Side-chain swaps in a minibinder against ribonuclease PH

The target was ribonuclease PH from Chloroflexota, possibly a single domain of the protein. Its binding site was an exposed, largely hydrophobic strand flanked by helices and loops rich in arginine.

Target sequence: MPRNDGRRNDQIRPVTLIPNYIIYPEGSVLITAGKTKVLCNVTIEEEVPAWKKKSNLSSGWVTAEYAMLPRATHTRSRRETHGLGGRSQEIRRLIGRSLRASVNLEELGPRTCIIDCDVIQADGGTRTAAITGGYVALTLALQNLVERGAVSSDVFASPVAAISVGMLNGFNKVYCRRLGDAQR

Starting 66-residue binder: MLRTPDARIDVDRTDPDDPVVIIYVFTRDVDAVLDALREFLEREGFEKVEERLEEARQALAPFESL

In silico complex, binder last:
């Protein structure tokens, strides 16, 4: 079969998750949605950020980072070596905010979960893949803490997932959005 | 946003060409979560609702097994 996004007859973009994709982080997932590929890695640090130490050292934190490989796109994009651009900053905040809701921070204790989302190949829906894959990677890391007895299973709060609505409207075909008229 | 006993559904429109729907799940009953998502998508007038629900079902599948 030729290489495509797996939507020969039904136009449903396949989603796959490969857990433990790399071995060093406390949680690791490669999420693939069609041709979009995002590597999600979770690090557990045994301390909270300095700003949080002032308020309450009994609860934890969850934060995210987001970056894209230069050739994740059809043409090369520049690495953000002098600070994140506005879009990358908004994306990492979205991911962090979304995934933080999935964790009981009081039960996590004075720890920080850092979710690094790295786009390997971008074909639309990178933010949704990062949230969904990031959640699974975070779950793997937290399960490790639970198995070791460092936290209880109450550390898990509401699961979170994401879908891209522009992605389906476009299918990488921007004209579909224009033909369908703007919806509120 | 839409909030039901089963889910909270937000949309991030920071990129107006590629809005992202975020689903916060309050139940293990995936069909109930998808019902809430269907209501949101139809209310907001998004196209291809069945395809988006199937994508959401795939994204939610790990939550059923925990």
């Amino acid at each position: 079969m030729p290489r495509n996004d797996g939507r020969r007859n039904d136009q449903i973009r396949p989603v796959t998750l490969i857990p433990n994709y790399i071995i060093y982080p406390e949680g690791s997932v490669l999420i693939t949605a069609g041709k979009t590929k995002v590597l999600c890695n979770v690090t557990i640090e045994e301390e909270v950020p300095a700003w949080k130490k002032k308020s309450n050292l009994s609860s934890g934190w969850v934060t995210a980072e987001y970056a894209m490989l230069p050739r994740a796109t059809h043409t090369r994009s520049r690495r953000e070596t002098h600070g994140l651009g506005g879009r990358s900053q908004e994306i990492r905040r979205l991911i962090g905010r979304s995934l933080r809701a999935s964790v009981n921070l009081e039960e996590l204790g004075p720890r920080t979960c850092i979710i690094d989302c790295d786009v390997i190949q971008a074909d639309g829906g990178t933010r949704t893949a990062a949230i969904t894959g990031g959640y699974v990677a975070l779950t793997l890391a937290l399960q490790n803490l639970v198995e070791r007895g460092a936290v209880s299973s109450d550390v898990f709060a509401s699961p979170v997932a994401a879908i891209s609505v522009g992605m389906l409207n476009g299918f990488n075909k921007v004209y579909c959005r224009r033909l369908g008229d703007a919806q509120r | 946003m839409l909030r039901t006993p089963d889910a909270r559904i937000d949309v991030d429109r920071t990129d107006p060409d590629d809005p992202v729907v975020i689903i916060y799940v309050f139940t293990r009953d995936v069909d109930a979560v998808l019902d809430a998502l269907r209501e949101f998508l139809e209310r907001e007038g998004f196209e291809k609702v069945e395809e988006r629900l199937e994508e959401a079902r795939q994204a939610l599948a790990p939550f059923e097994s925990l």

Structures and outcomes were computed rather than measured, so every statement about binding was a prediction drawn from a modeled interface.

At the start, the binder's third strand paired with the target's, with backbone hydrogen bonds from Pro19, Val21, Ile23 and Val25 to target Val165, Ile163, Ala161 and Pro159, respectively. Binder Asp12, Asp15 and Asp18 formed salt bridges with target arginines, and the second helix lay alongside. Each step applied swaps to the baseline, the best binder so far.

Step 1 was Arg52→Lys/Glu54→Ala, in the second helix. Arg52 had rested on target Val165 and hydrogen-bonded to the backbone of target Ser164, while Glu54 lay against target Ile12. The pair was expected to enhance affinity and became the baseline. Both new residues kept the nonpolar contacts, but the hydrogen bond disappeared, the binder shifted, and its Ile22 left target Leu94. Alanine may have suited a hydrophobic neighbor better than glutamate, though neither swap was tested alone.

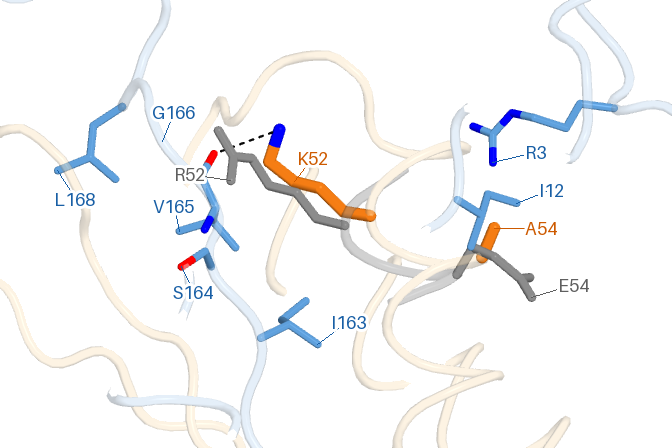
Arg52→Lys/Glu54→Ala, with old side chains in gray, new ones in orange, and target residues including Ile12, Ser164 and Val165 in blue. In every panel, a dashed line is a polar contact in that particular model; the text follows the consensus of the predictions, so the two can differ.

Step 2, Ala59→Gly, removed a second-helix methyl group that had grazed target Thr132, Ala161, Ala162 and Ile163. Reduced affinity was expected, and alanine stayed. Glycine retained only the faint contact with Thr132, and binder Gln58 lost its hydrogen bond to target Val15, although binder Pro19 reached target Met167. Glycine probably left a small gap and loosened the helix.

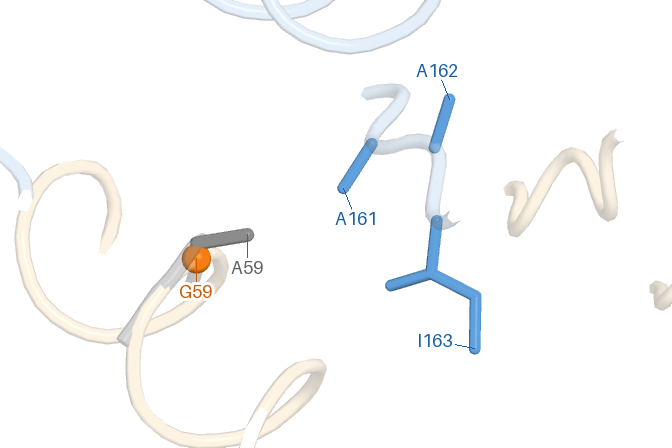
Ala59→Gly beside target Ala161, Ala162 and Ile163.

Step 3 combined Ile23→Val/Glu51→Leu. Ile23 had paired with target Ala161 through its backbone, and Glu51, in the second helix, had formed a salt bridge with target Arg7. This was expected to reduce affinity, so the baseline stood. The variant could not be placed reliably on the target. Losing either the charge pair or some strand bulk might have been responsible.

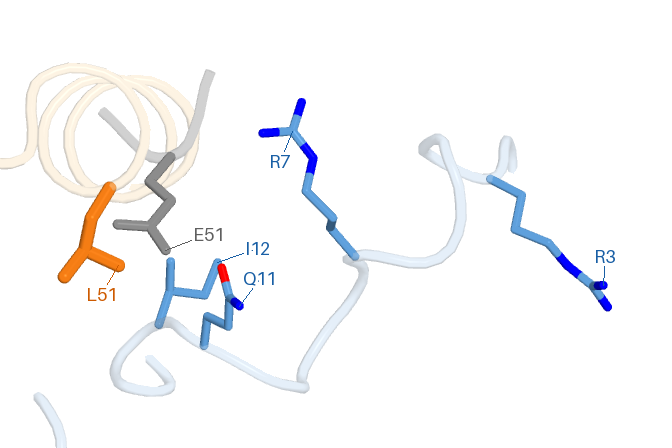
Glu51→Leu near target Arg3, Arg7, Gln11 and Ile12.

In step 4, Glu44→Asp/Glu50→Leu changed a first-helix residue with no lasting target contact and a second-helix residue that only brushed target Arg7. The expected result was a large reduction in affinity, and both swaps were dropped. No dependable bound arrangement emerged, and the sparse original contacts did not explain so large a loss.

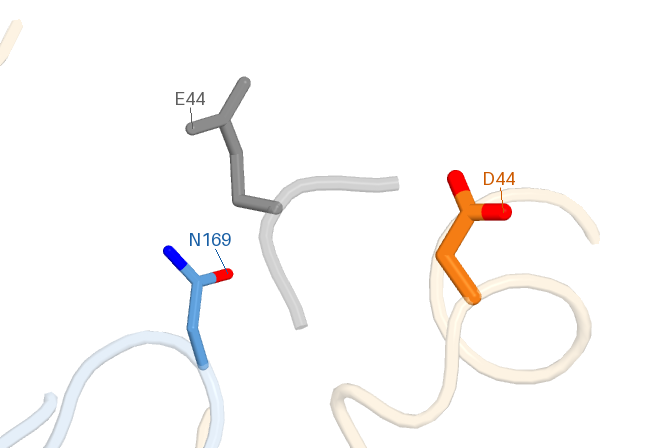
Glu44→Asp near target Asn169, with the variant laid onto the baseline's pose.

Step 5, Glu50→Ala/Glu51→Thr, neutralized two helix residues facing target Arg7, the first marginally and the second through a salt bridge. The swaps were expected to reduce affinity sharply and were discarded. The binder's placement was again uncertain. Every variant lacking Glu50 or Glu51 had fared worse, suggesting that this basic patch favored acidic partners, although none isolated either residue.

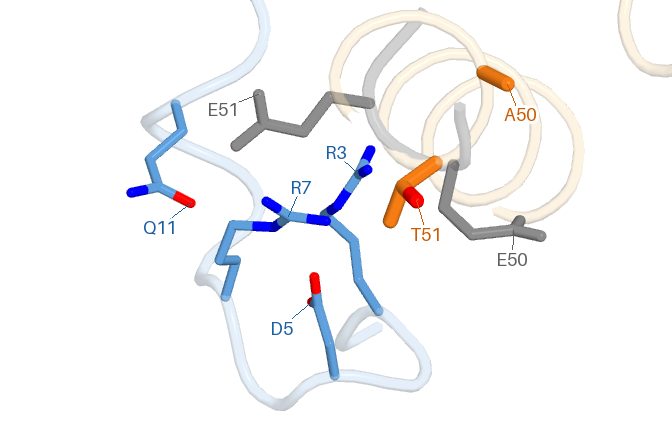
Glu50→Ala/Glu51→Thr overlaid on the baseline's pose, near target Arg3, Asp5 and Arg7.

Step 6 made the single swap Lys52→Thr, where lysine had lain against target Val165. Threonine was expected to reduce affinity, so lysine remained. The model gave no trustworthy contacts. Arginine and lysine had both reached Val165 with long side chains, whereas short, branched threonine probably could not, and it generally suits helices less well.

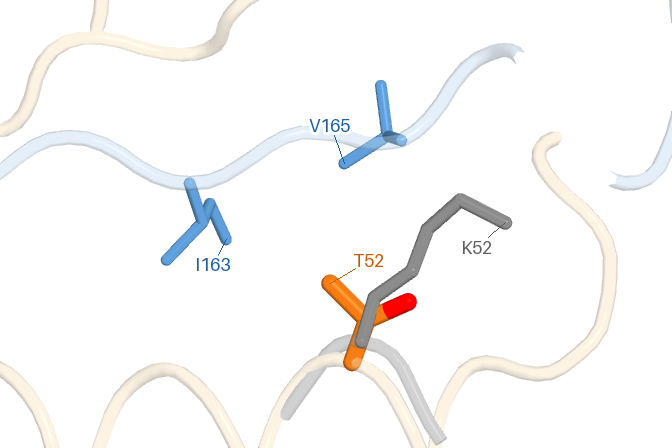
Lys52→Thr beside target Ile163 and Val165.

Step 7 was Val25→Leu, at the end of the paired strand, where valine had both touched target Pro159 and bonded to its backbone. Enhanced affinity was expected, and leucine entered the baseline. It preserved both interactions, while binder Phe63 lost contact with target Val160. Leucine may have fitted Pro159 more closely, but the contacts showed no clear cause.

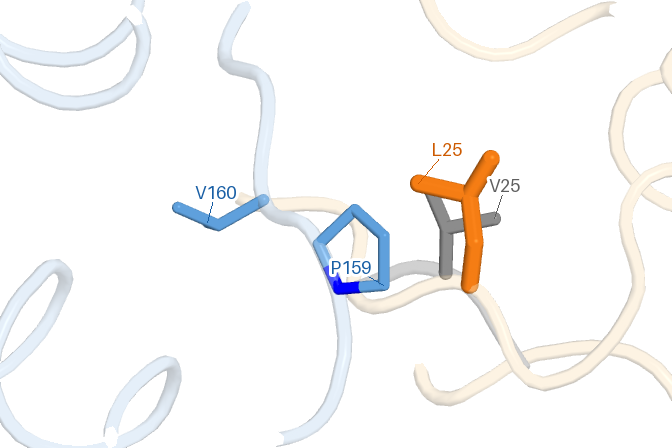
Val25→Leu beside target Pro159 and Val160.

Step 8, Pro5→Glu/Asp35→Ala, altered a loop and the first helix at positions with no persistent target contact. Affinity was expected to stay about the same, and the baseline was retained. Neither new residue engaged the target, which probably explained the indifference, though binder Tyr24 gained a hydrogen bond to the backbone of target Ser98.

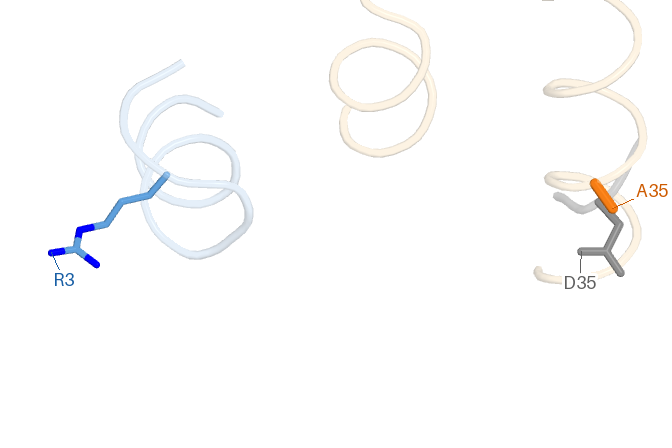
Asp35→Ala shown with target Arg3.

Step 9 introduced Pro19→Met at the start of the paired strand, where proline had sat against target Val165 and bonded to its backbone. The swap was expected to enhance affinity and was carried forward. Methionine kept the backbone bond and settled against target Met167, as did binder Phe46. Binder Val20 reached target Leu94, and a hydrogen bond to target Ser164 was gained by binder Lys52 and lost by Asp18. The longer, flexible side chain plausibly completed a small hydrophobic cluster around Met167.

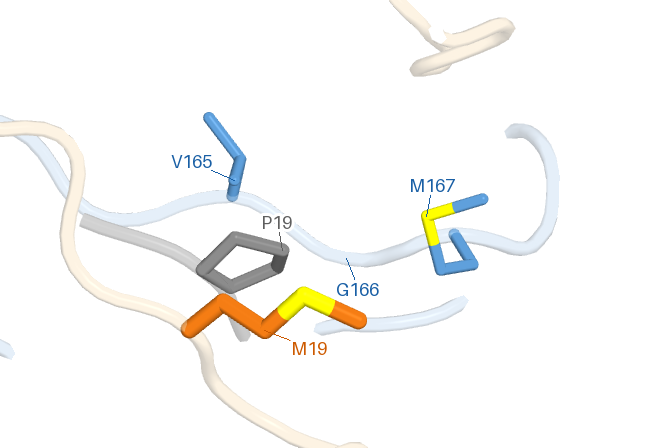
Pro19→Met beside target Val165, Gly166 and Met167.

Step 10 was Tyr24→Asp/Glu47→Ala. The strand's Tyr24 had covered target Ser98, Ala101 and Val160, and Glu47, in a loop, had touched target Leu168. Together they were expected to reduce affinity greatly, and the baseline held. Asp24 only skimmed target Ser158, Pro159 and Val160, and Ala47 made no consistent contact. Replacing an aromatic ring with a small charged group on a mostly nonpolar surface was a likely cause, though this step could not separate the swaps.

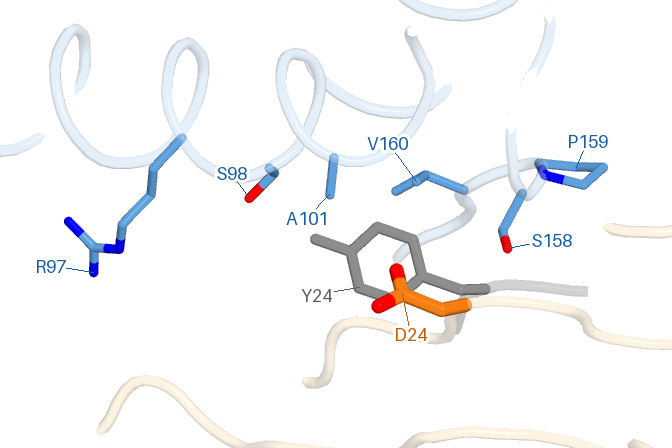
Tyr24→Asp among target residues including Ser98, Ala101 and Val160.

Step 11, Asp18→Val, replaced a loop residue that had held target Arg127 by a salt bridge and a backbone hydrogen bond. Because valine was expected to reduce affinity, aspartate was kept. Valine made neither interaction and only grazed target Ser164 and Val165. The binder shifted, its Met19 and Phe46 left target Met167, and its Asp15 took up Arg127. That substitute evidently did not compensate, so Asp18 may also have helped position the loop.

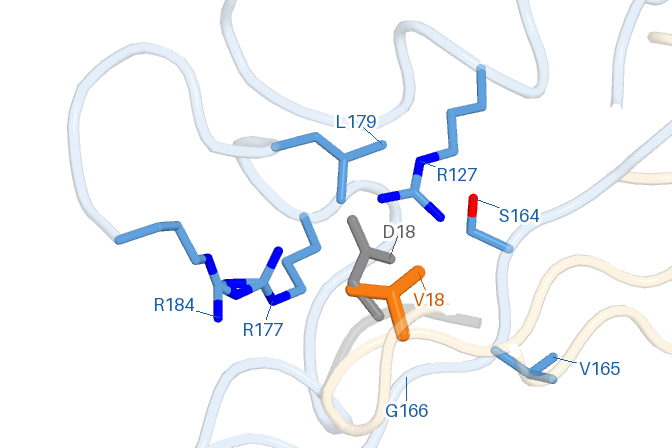
Asp18→Val with target residues including Arg127, Ser164 and Val165.

Step 12 applied Val21→Ala/Ile23→Arg to the middle of the paired strand. Val21 had bonded to the backbone of target Ile163 and nestled against Ile163 and Val165, while Ile23 had paired with target Ala161. A steep reduction in affinity was expected, and the pair was set aside. No reliable complex was obtained. Lost hydrophobic packing, a bulky charge in a nonpolar strand, or both could have disrupted the pairing.

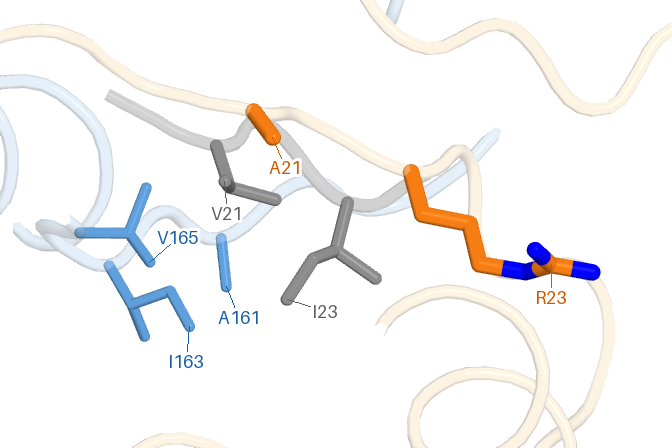
Val21→Ala/Ile23→Arg superimposed on the baseline's pose, beside target Ala161, Ile163 and Val165.

Step 13 was Leu25→Pro/Pro62→Gln. Leu25 had met target Pro159 through both backbone and side chain, and Pro62, in the second helix, had touched target Leu17. This combination was expected to enhance affinity and became the baseline. Pro25 still lay against Pro159, but its backbone now bonded to target Ser158 instead. Gln62 touched target Val15 as well as Leu17, and binder Phe63 gained target Ala161, while binder Phe26, Glu55 and Gln58 gave up some packing. Removing a proline may have steadied the helix, and the strand's end apparently tolerated one, but neither swap could be credited alone.

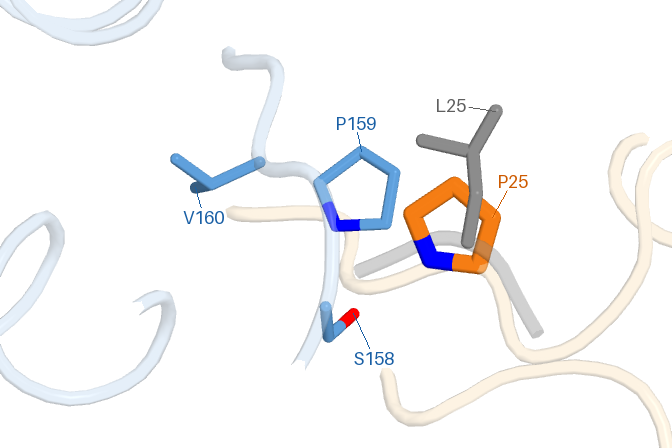
Leu25→Pro beside target Ser158, Pro159 and Val160.

Step 14, Asp17→Leu, changed a loop residue that had formed a salt bridge with target Arg177. Expected affinity was essentially unchanged, and aspartate stayed. Leucine made only glancing contact with target Val165, Gly166 and Met167. Binder Phe46 gained target Gly166, while binder Asp15 lost its bridge to target Arg87. These charge pairs may have contributed little, or the new packing may have offset them.

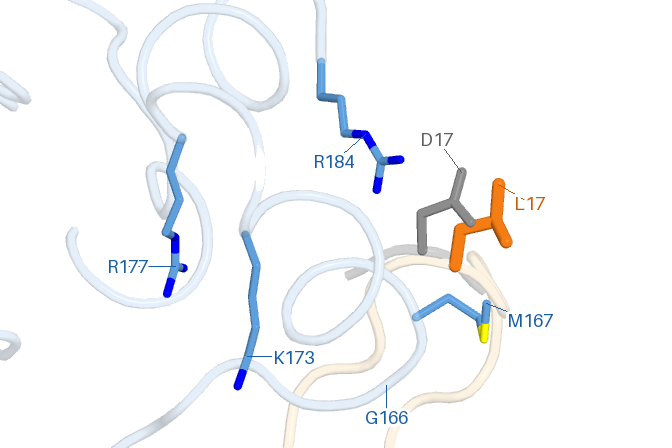
Asp17→Leu near target residues including Met167, Lys173 and Arg177.

Step 15 tried Glu47→Ala alone, in a baseline where this loop glutamate only brushed target Leu168 and Tyr175. The swap was expected to enhance affinity and was adopted. Ala47 lay against Leu168 and formed a backbone hydrogen bond with target Gly166, while binder Gly45 formed another with Leu168. The smaller side chain probably let the two backbones approach. This also pointed to Tyr24→Asp as the liability in step 10, although the baselines differed.

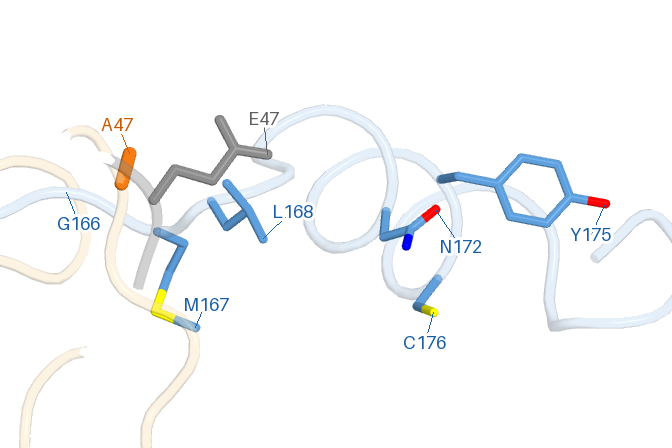
Glu47→Ala near target residues including Gly166, Leu168 and Tyr175.

The design from step 15 was the best overall. Its differences from the start, Pro19→Met/Val25→Pro/Glu47→Ala/Arg52→Lys/Glu54→Ala/Pro62→Gln, were together expected to enhance affinity greatly, and its interface was modeled with confidence.

Final sequence: MLRTPDARIDVDRTDPDDMVVIIYPFTRDVDAVLDALREFLEREGFAKVEEKLAEARQALAQFESL

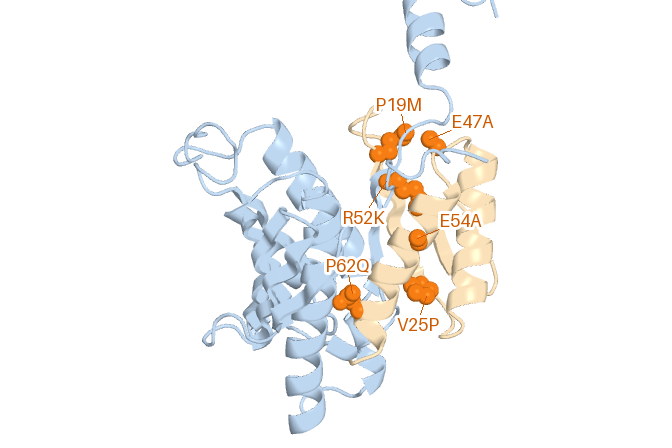
The final complex, with the target in pale blue, the binder in pale orange, and side chains that differ from the start as orange spheres.

The predictions favored a binder that paired a hydrophobic strand with the target's exposed one. That strand carried methionine at 19 for target Met167, valine at 21 for target Ile163 and Val165, isoleucine at 23, and an aromatic ring at 24 for target Ala101 and Val160. A nonpolar residue at 25 covered target Pro159, with proline doing best when accompanied by glutamine at 62. Around the strand, the predictions favored aspartate at 18 for target Arg127, a small residue at 47 to permit backbone pairing, and a long side chain at 52, with lysine there accompanied by alanine at 54. Binder Asp12 and Phe63 contacted the target in both the starting and final models but were never varied. The predictions argued against glycine at 59, threonine at 52 and valine at 18 and, on the less direct evidence of paired swaps, against shrinking or charging positions 21, 23 and 24 or removing the glutamates at 50 and 51.